User: Here is the target, a thioredoxin family protein: MATLTLISKPDCHLCDVAREIVETVVADLPEGAVDIEERSIADDPALYAQWWEKIPVVLIDDRLHAHWRLSADRLRVALTQEAAE
And here is the starting nanobody: EVQLLESGGGEVQPGGSLRLSCAASGFDFGDLSSSWYRQAPGKQREWVSIISSKGITTYAESVKGRFTISRDNAKNTLYLQMSSLRAEDTAVYYCAREEWKPIGKKRRLKRYWGQGTLVTVKP

Modelled complex:
């Protein structure tokens, strides 16, 4: 089981786009295959310091998958490979 | 309390049409992504379609062009219009919604299910 982490900020249209992509891709995965969480840089100064220039950020198992723009096709491939494990 | 109740299932002939409905209580469909899934006997539940909070729709390849998901926010109801039905579409159909549930400083994506409505496409 893999973990996807979306790191976002308030008032961010690219974050909204990324969130919809995540919701859509995850819907097509087997139930329980991926754990999905979101964190905001507004709530965590360490995340702000690390990621503020790169929001939105998608991590898969804490490894950087994408930043700024998320591809649904690339995300699906990455999560399907992790779910197969 | 959040509840989802599917209706509109029944028996149809191949090539026929049905419209499924999912009534919601305890939340507004317009605020969340909502989806349809189905489970044929002896098989795993599979995704059919999703409509995002902004109204963007996506379909499984097996139903693309034949099924249409929609939402009526005034009635707080999710729909699945099914046409050109085939025997392999026989399944229990479930509506579901996704919610970002706060846990500490994180939000986790959770999925909630209805009870299901049976669609049977007769040979």
């Amino acid at each position: 089981m893999a973990t996807l982490t979306l790191i976002s900020k308030p008032d961010c249209h690219l974050c909204d786009v990324a969130r919809e992509i995540v919701e859509t891709v995850v819907a097509d995965l087997p139930e329980g295959a991926v754990d999905i969480e979101e964190r905001s840089i507004a709530d965590d100064p360490a995340l702000y310091a690390q990621w503020w220039e790169k929001i939105p950020v998608v991590l898969i198992d804490d490894r950087l998958h994408a930043h700024w723009r998320l591809s649904a096709d690339r995300l699906r491939v990455a999560l399907t490979q992790e779910a197969a494990e | 309390e959040v509840q989802l109740l599917e209706s509109g299932g029944g028996e149809v002939q191949p090539g026929g049409s049905l419209r499924l409905s999912c009534a919601a209580s305890g939340f507004d469909f317009g605020d969340l992504s909502s989806s349809w899934y189905r489970q044929a006997p002896g098989k795993q539940r599979e995704w059919v379609s999703i409509i995002s909070s902004k109204g963007i729709t996506t379909y499984a390849e097996s139903v693309k062009g034949r099924f249409t998901i929609s939402r009526d926010n005034a009635k707080n109801t999710l729909y699945l219009q099914m046409s050109s039905l085939r025997a392999e579409d026989t399944a229990v159909y479930y509506c579901a919604r996704e919610e970002w549930k706060p846990i500490g400083k994180k939000r986790r994506l959770k999925r909630y299910w209805g009870q299901g409505t049976l669609v049977t496409v007769k040979p």
Where do they meet?

Expert: The site is largely acidic, covering the target's helix from D16 to D28, a loop carrying E31, and the strand from D35 to R39. Numbering is sequential along each chain. Everything said here about structures and binding is computed, not measured.

User: The binder's T58, in CDR2, rests against target T24. Will the target be bound less tightly after T58->L?

Expert: Yes, far less tightly, by prediction. Leucine still meets T24, but the pose shifts, and among the rearranged contacts binder S33 loses its hydrogen bond to target E23. That shift may explain the cost.

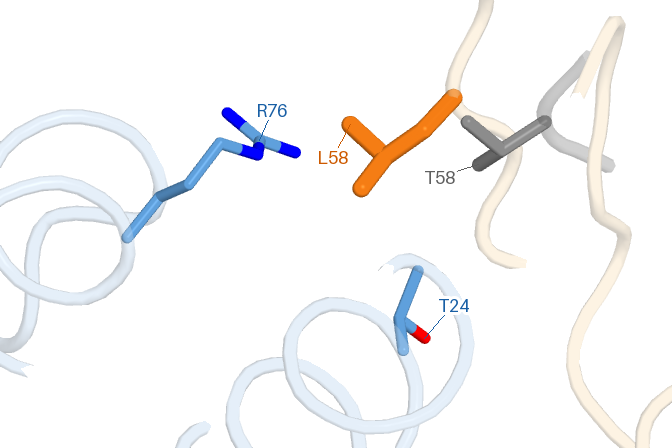
T58->L near target T24 and R76, with the old side chain gray, the new one orange and target residues blue. The close-ups each come from a single predicted structure, whose polar contacts are dashed; the discussion ignores those that don't recur across predictions.

User: Binder I56 only grazes target E20, so if I introduce I56->Y, does binding go down?

Expert: No, predicted binding holds steady. Tyrosine makes fuller contact with E20, to no clear benefit, so the starting design remains the incumbent.

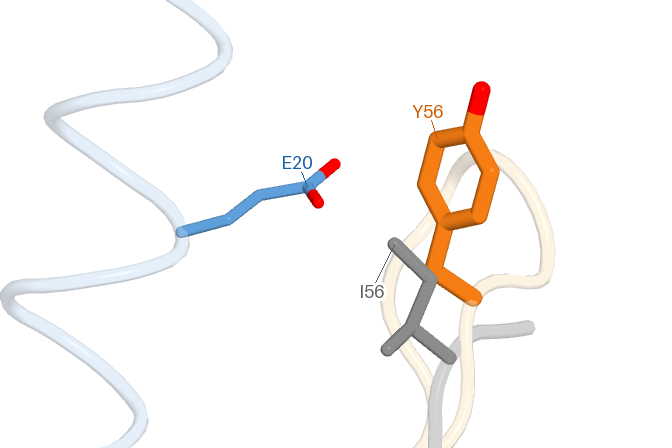
I56->Y beside target E20.

User: In CDR3, R111 hydrogen-bonds to the backbone of target V26. Does the R111->Y mutant lose affinity?

Expert: Yes, a large loss is predicted, and the mutant cannot be placed reliably. Tyrosine probably cannot reproduce arginine's flexible reach to that backbone.

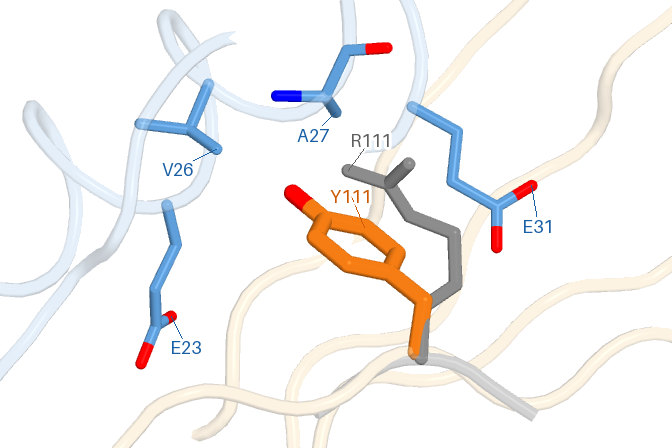
R111->Y near target E23, V26, A27 and E31.

User: CDR3's W100 lies against target R19, E23, I36, E37 and E38, and hydrogen-bonds to E23. Is the binder worse than the incumbent after W100->R?

Expert: Yes, it is predicted to bind far worse, with no dependable pose. Tryptophan's broad ring spans helix and strand, a space arginine probably fills poorly.

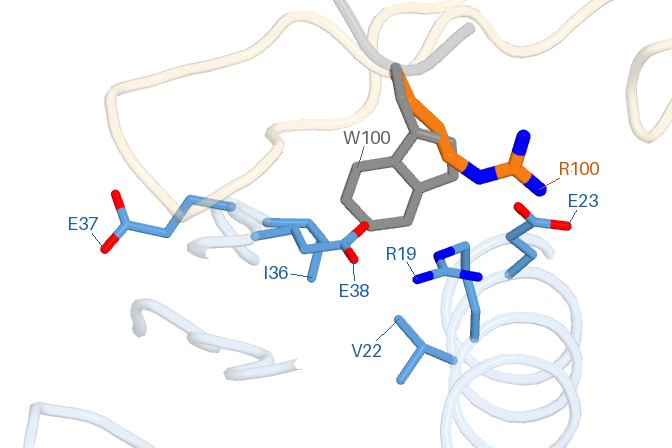
W100->R laid onto the earlier design's pose, among target R19, E23, I36 and E38.

User: Binder I50 touches target T24. Will the target be bound less tightly after I50->N?

Expert: Yes, less tightly in the model. Asparagine touches target A27 instead, and binder S33 loses its bond to target E23. A nonpolar side chain seems to seat this part of the helix better.

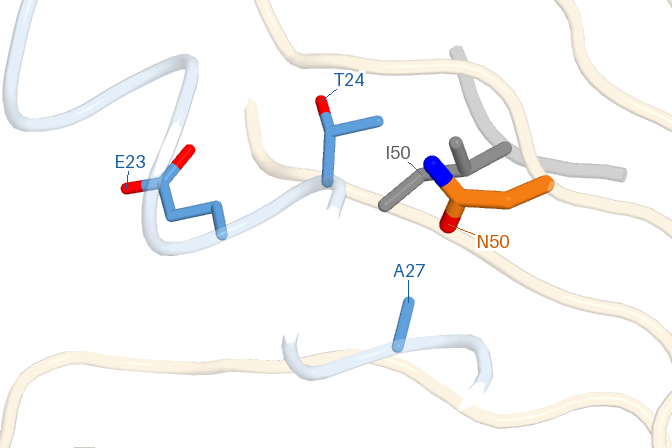
I50->N near target E23, T24 and A27.

User: Binder S52 sits against target E20, so if I introduce S52->D, does binding go down?

Expert: Yes, predicted binding drops sharply. Aspartate puts a negative charge beside E20, and repulsion likely outweighs a new hydrogen bond from binder S53 to that glutamate.

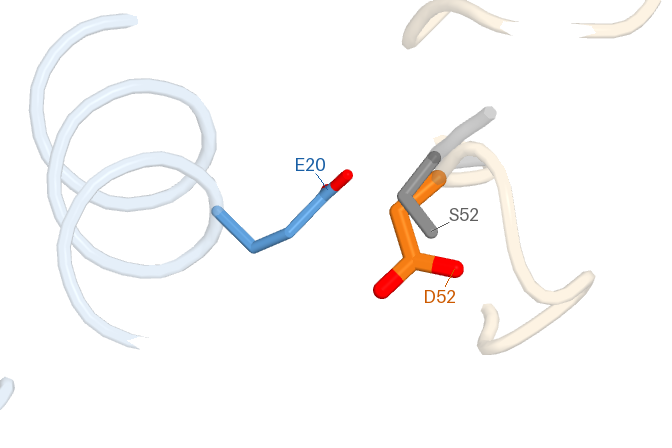
S52->D beside target E20.

User: CDR3's E98 lies near target E23, which is also negative. Does the E98->M mutant lose affinity?

Expert: No, it gains predicted affinity and becomes the incumbent, so M98 is carried forward. Methionine nestles against target E23, V26 and A27, and binder L109 also reaches V26. The swap likely helps by replacing repulsion with nonpolar contact.

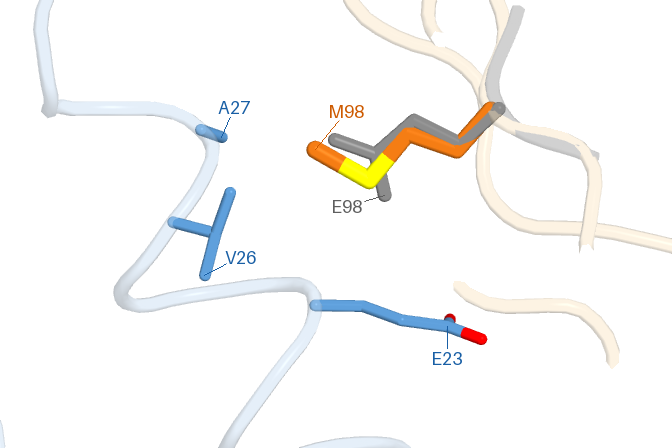
E98->M near target E23, V26 and A27.

User: In CDR1, S33 touches target E23 and hydrogen-bonds to it. Is the binder worse than the incumbent after S33->G?

Expert: Yes, it is expected to bind far worse. Glycine hardly reaches E23, and binder M98 loses target V26, although binder S52 gains a bond to target E20. Serine's hydroxyl may help position the binder on the helix.

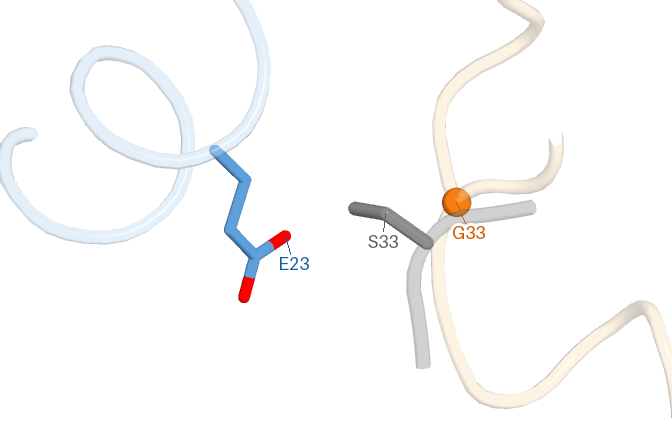
S33->G beside target E23.

User: Binder K54 leans on target E20. Will the target be bound less tightly after K54->F?

Expert: No, about equally tightly, as modelled. Phenylalanine touches target V17 as well as E20, and a few contacts form elsewhere, without a clear gain. The charge seems dispensable, but the incumbent keeps K54.

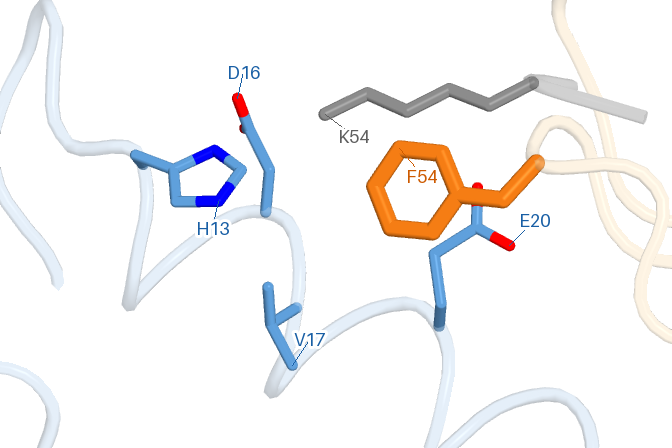
K54->F near target H13, D16, V17 and E20.

User: Binder W100 bridges the target's helix and strand, so if I introduce W100->H, does binding go down?

Expert: Yes, it drops steeply in the prediction, and the pose becomes uncertain. Histidine is aromatic and can donate a hydrogen bond, but is probably too small to span the gap.

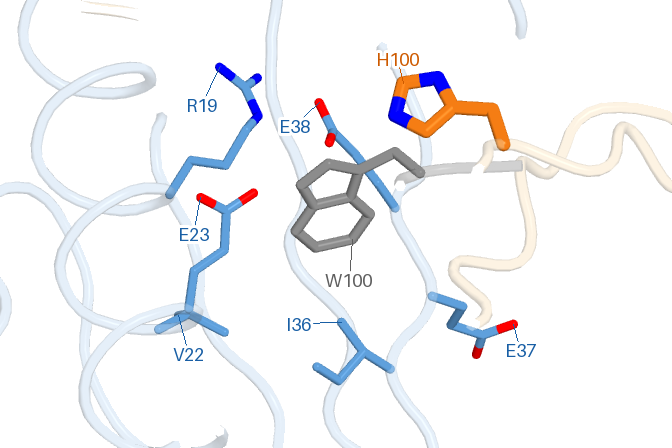
W100->H among target R19, E23, I36 and E38.

User: Back at binder T58, which contacts target T24, does the T58->Y mutant lose affinity?

Expert: No, predicted affinity is preserved, and the incumbent stays. Tyrosine keeps the T24 contact, while binder K54 loses target E20. Size alone therefore cannot explain leucine's result, and these contacts leave the difference unresolved.

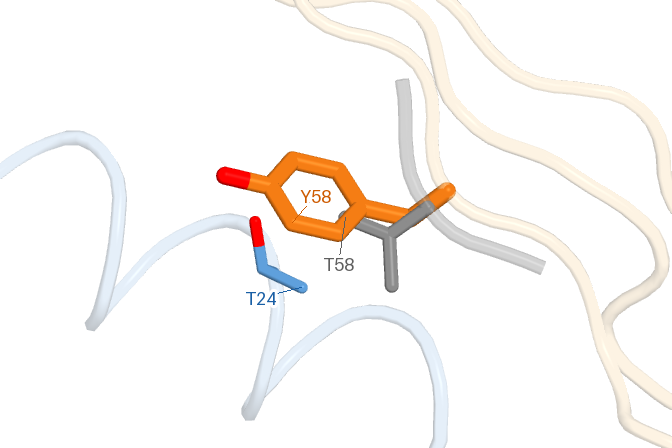
T58->Y beside target T24.

User: CDR3's R108 forms a salt bridge with target D35. Is the binder worse than the incumbent after R108->N?

Expert: No, it is predicted to bind about the same. Asparagine hydrogen-bonds to D35, which apparently serves as well as the charge pair. The incumbent retains R108.

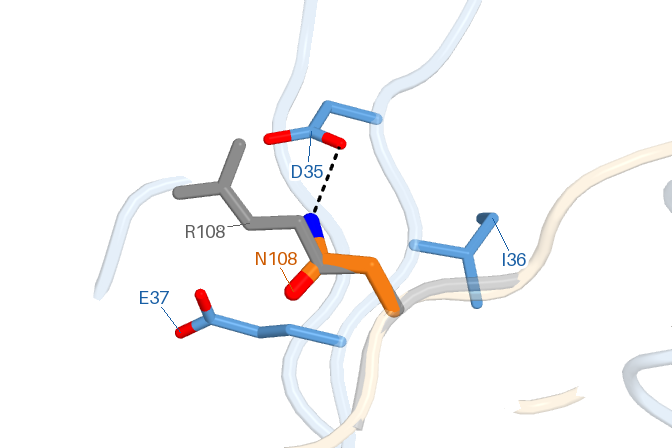
R108->N near target D35, I36 and E37.

User: Binder R107 makes a salt bridge and a backbone-to-backbone hydrogen bond with target E38, but lies near the target's positive R19. Will the target be bound less tightly after R107->Y?

Expert: No, about as tightly, by prediction, so R107 stays. The backbone bond survives, while binder L109 loses target V26. Removing an attraction and a repulsion together may roughly cancel out.

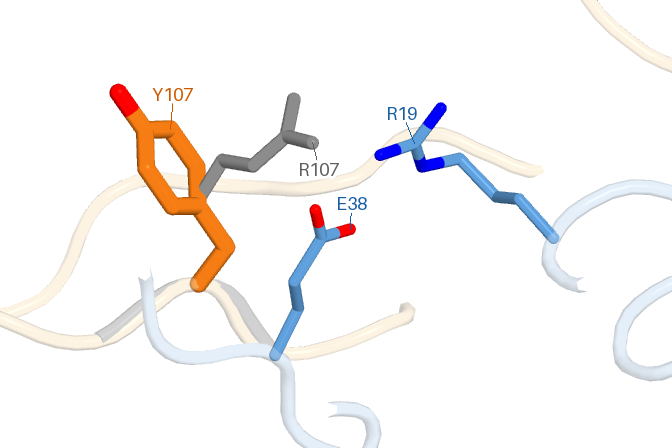
R107->Y near target R19 and E38.

User: Binder K105 just brushes target E38, R39 and D43, so if I introduce K105->Y, does binding go down?

Expert: No, computed binding holds steady, and the swap is not kept. Tyrosine skims R39 and D43, and binder W100 gains contact with target V22. This position is probably too peripheral to matter much.

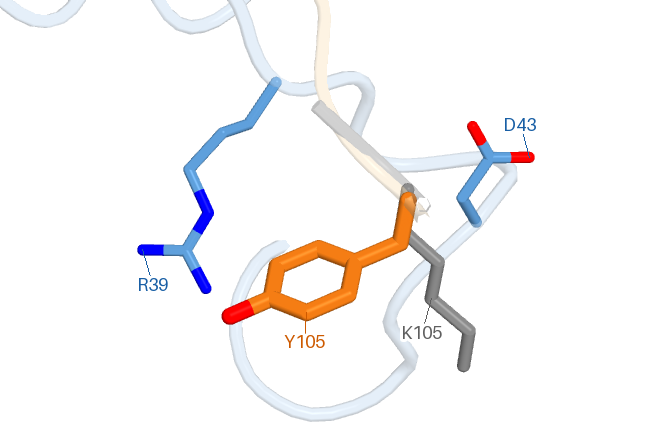
K105->Y near target R39 and D43.

User: Returning to binder S33, with its contact and hydrogen bond to target E23, does the S33->N mutant lose affinity?

Expert: Yes, much of the predicted affinity is lost. Asparagine keeps both interactions, and binder S52 gains a bond to target E20. However, binder K54 loses E20, and binder M98 and L109 lose target V26. Taken with glycine, this suggests the position needs serine's particular fit as well as a hydrogen bond.

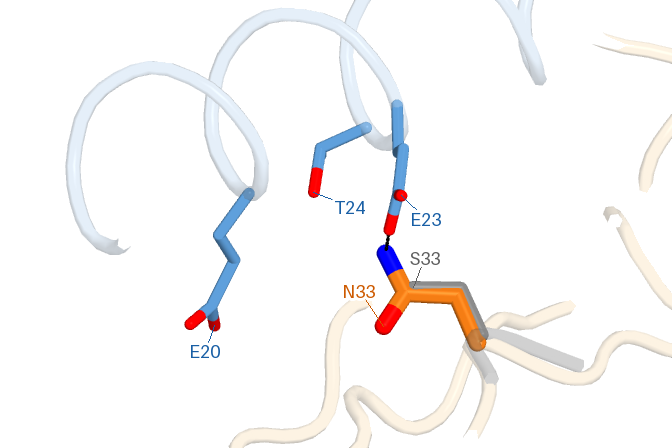
S33->N near target E20, E23 and T24.

User: Binder K106 lies along target E37 and R39, forming a salt bridge with E37. Is the binder worse than the incumbent after K106->S?

Expert: No, it binds about the same in the model. Serine keeps only the R39 contact, so the bridge seems to add little, as is common for charge pairs exposed to water. K106 stays.

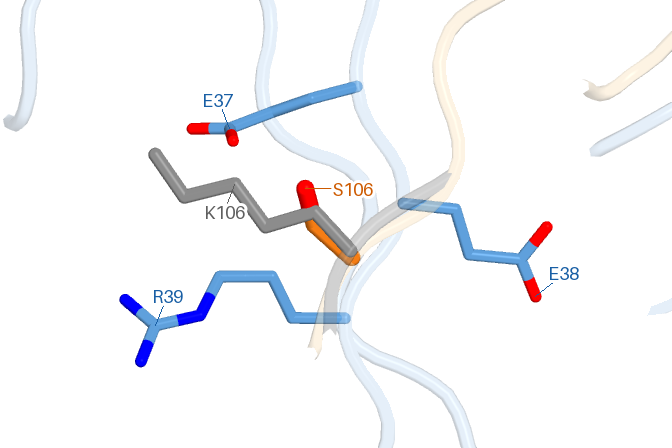
K106->S near target E37, E38 and R39.

User: Binder W100 links target R19 and E23 to the target's strand. Will the target be bound less tightly after W100->T?

Expert: Yes, far less tightly, by prediction, and no trustworthy placement emerges. Threonine is much shorter, and all three replacements point to a need for tryptophan's large, flat ring.

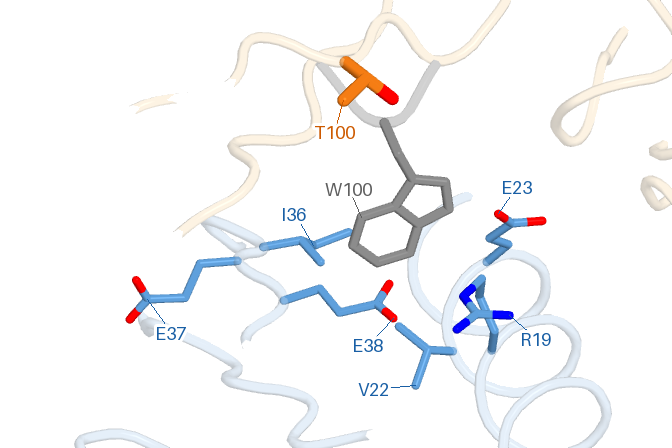
W100->T among target R19, E23, I36 and E38.

User: CDR1's G30 has no consistent contact with the target, so if I introduce G30->D, does binding go down?

Expert: No, predicted binding goes up, and this mutant becomes the incumbent. Aspartate makes no lasting contact either. Binder S52 and the backbone of binder K54 gain hydrogen bonds to target E20. Binder S33 sits less snugly against target E23, keeping its bond, and binder L109 loses target V26. The effect may be indirect, through loop shape, but the contacts do not settle it.

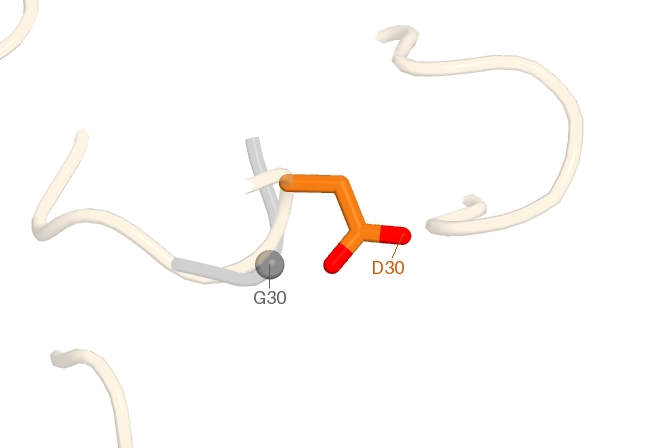
G30->D, with no target residue close enough to be drawn.

User: Which design is best overall?

Expert: The one carrying G30->D + E98->M, which is predicted to bind far better than the start, with a confidently modelled interface.
Its sequence is: EVQLLESGGGEVQPGGSLRLSCAASGFDFDDLSSSWYRQAPGKQREWVSIISSKGITTYAESVKGRFTISRDNAKNTLYLQMSSLRAEDTAVYYCARMEWKPIGKKRRLKRYWGQGTLVTVKP

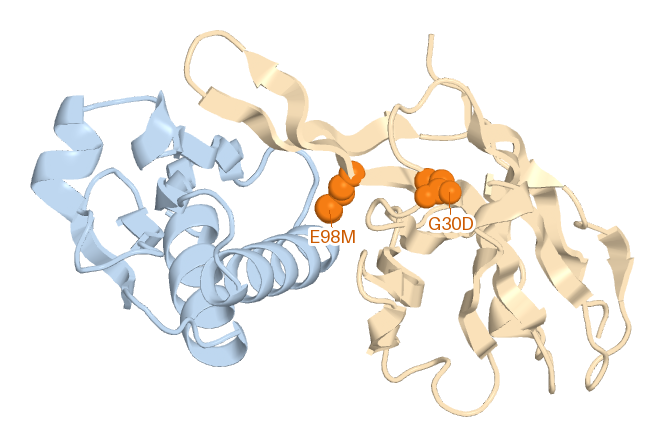
The final complex, with the target pale blue, the binder pale orange and the side chains from G30->D + E98->M as orange spheres.

User: What does this target want from a binder?

Expert: The predictions favor a binder with tryptophan at 100 to span helix and strand, serine at 33 to hydrogen-bond to target E23, and arginine at 111 to reach the backbone of target V26. Along the helix they favor nonpolar side chains, with binder M98 against target V26 and A27 and binder I50 against target T24. They also favor aspartate at binder position 30, apparently indirectly.

CDR3 pairs with the target's strand through the backbones of binder residues 107 and 109, while the positive side chains from 105 to 108 each appear individually replaceable. Binder positions 54, 56 and 58 accept aromatic rings without clear gain.

The predictions argue against acidic side chains at binder positions 52 and 98, beside target E20 and E23. They also disfavor leucine at 58, asparagine at 50, and every replacement tried for the binder's S33, W100 and R111.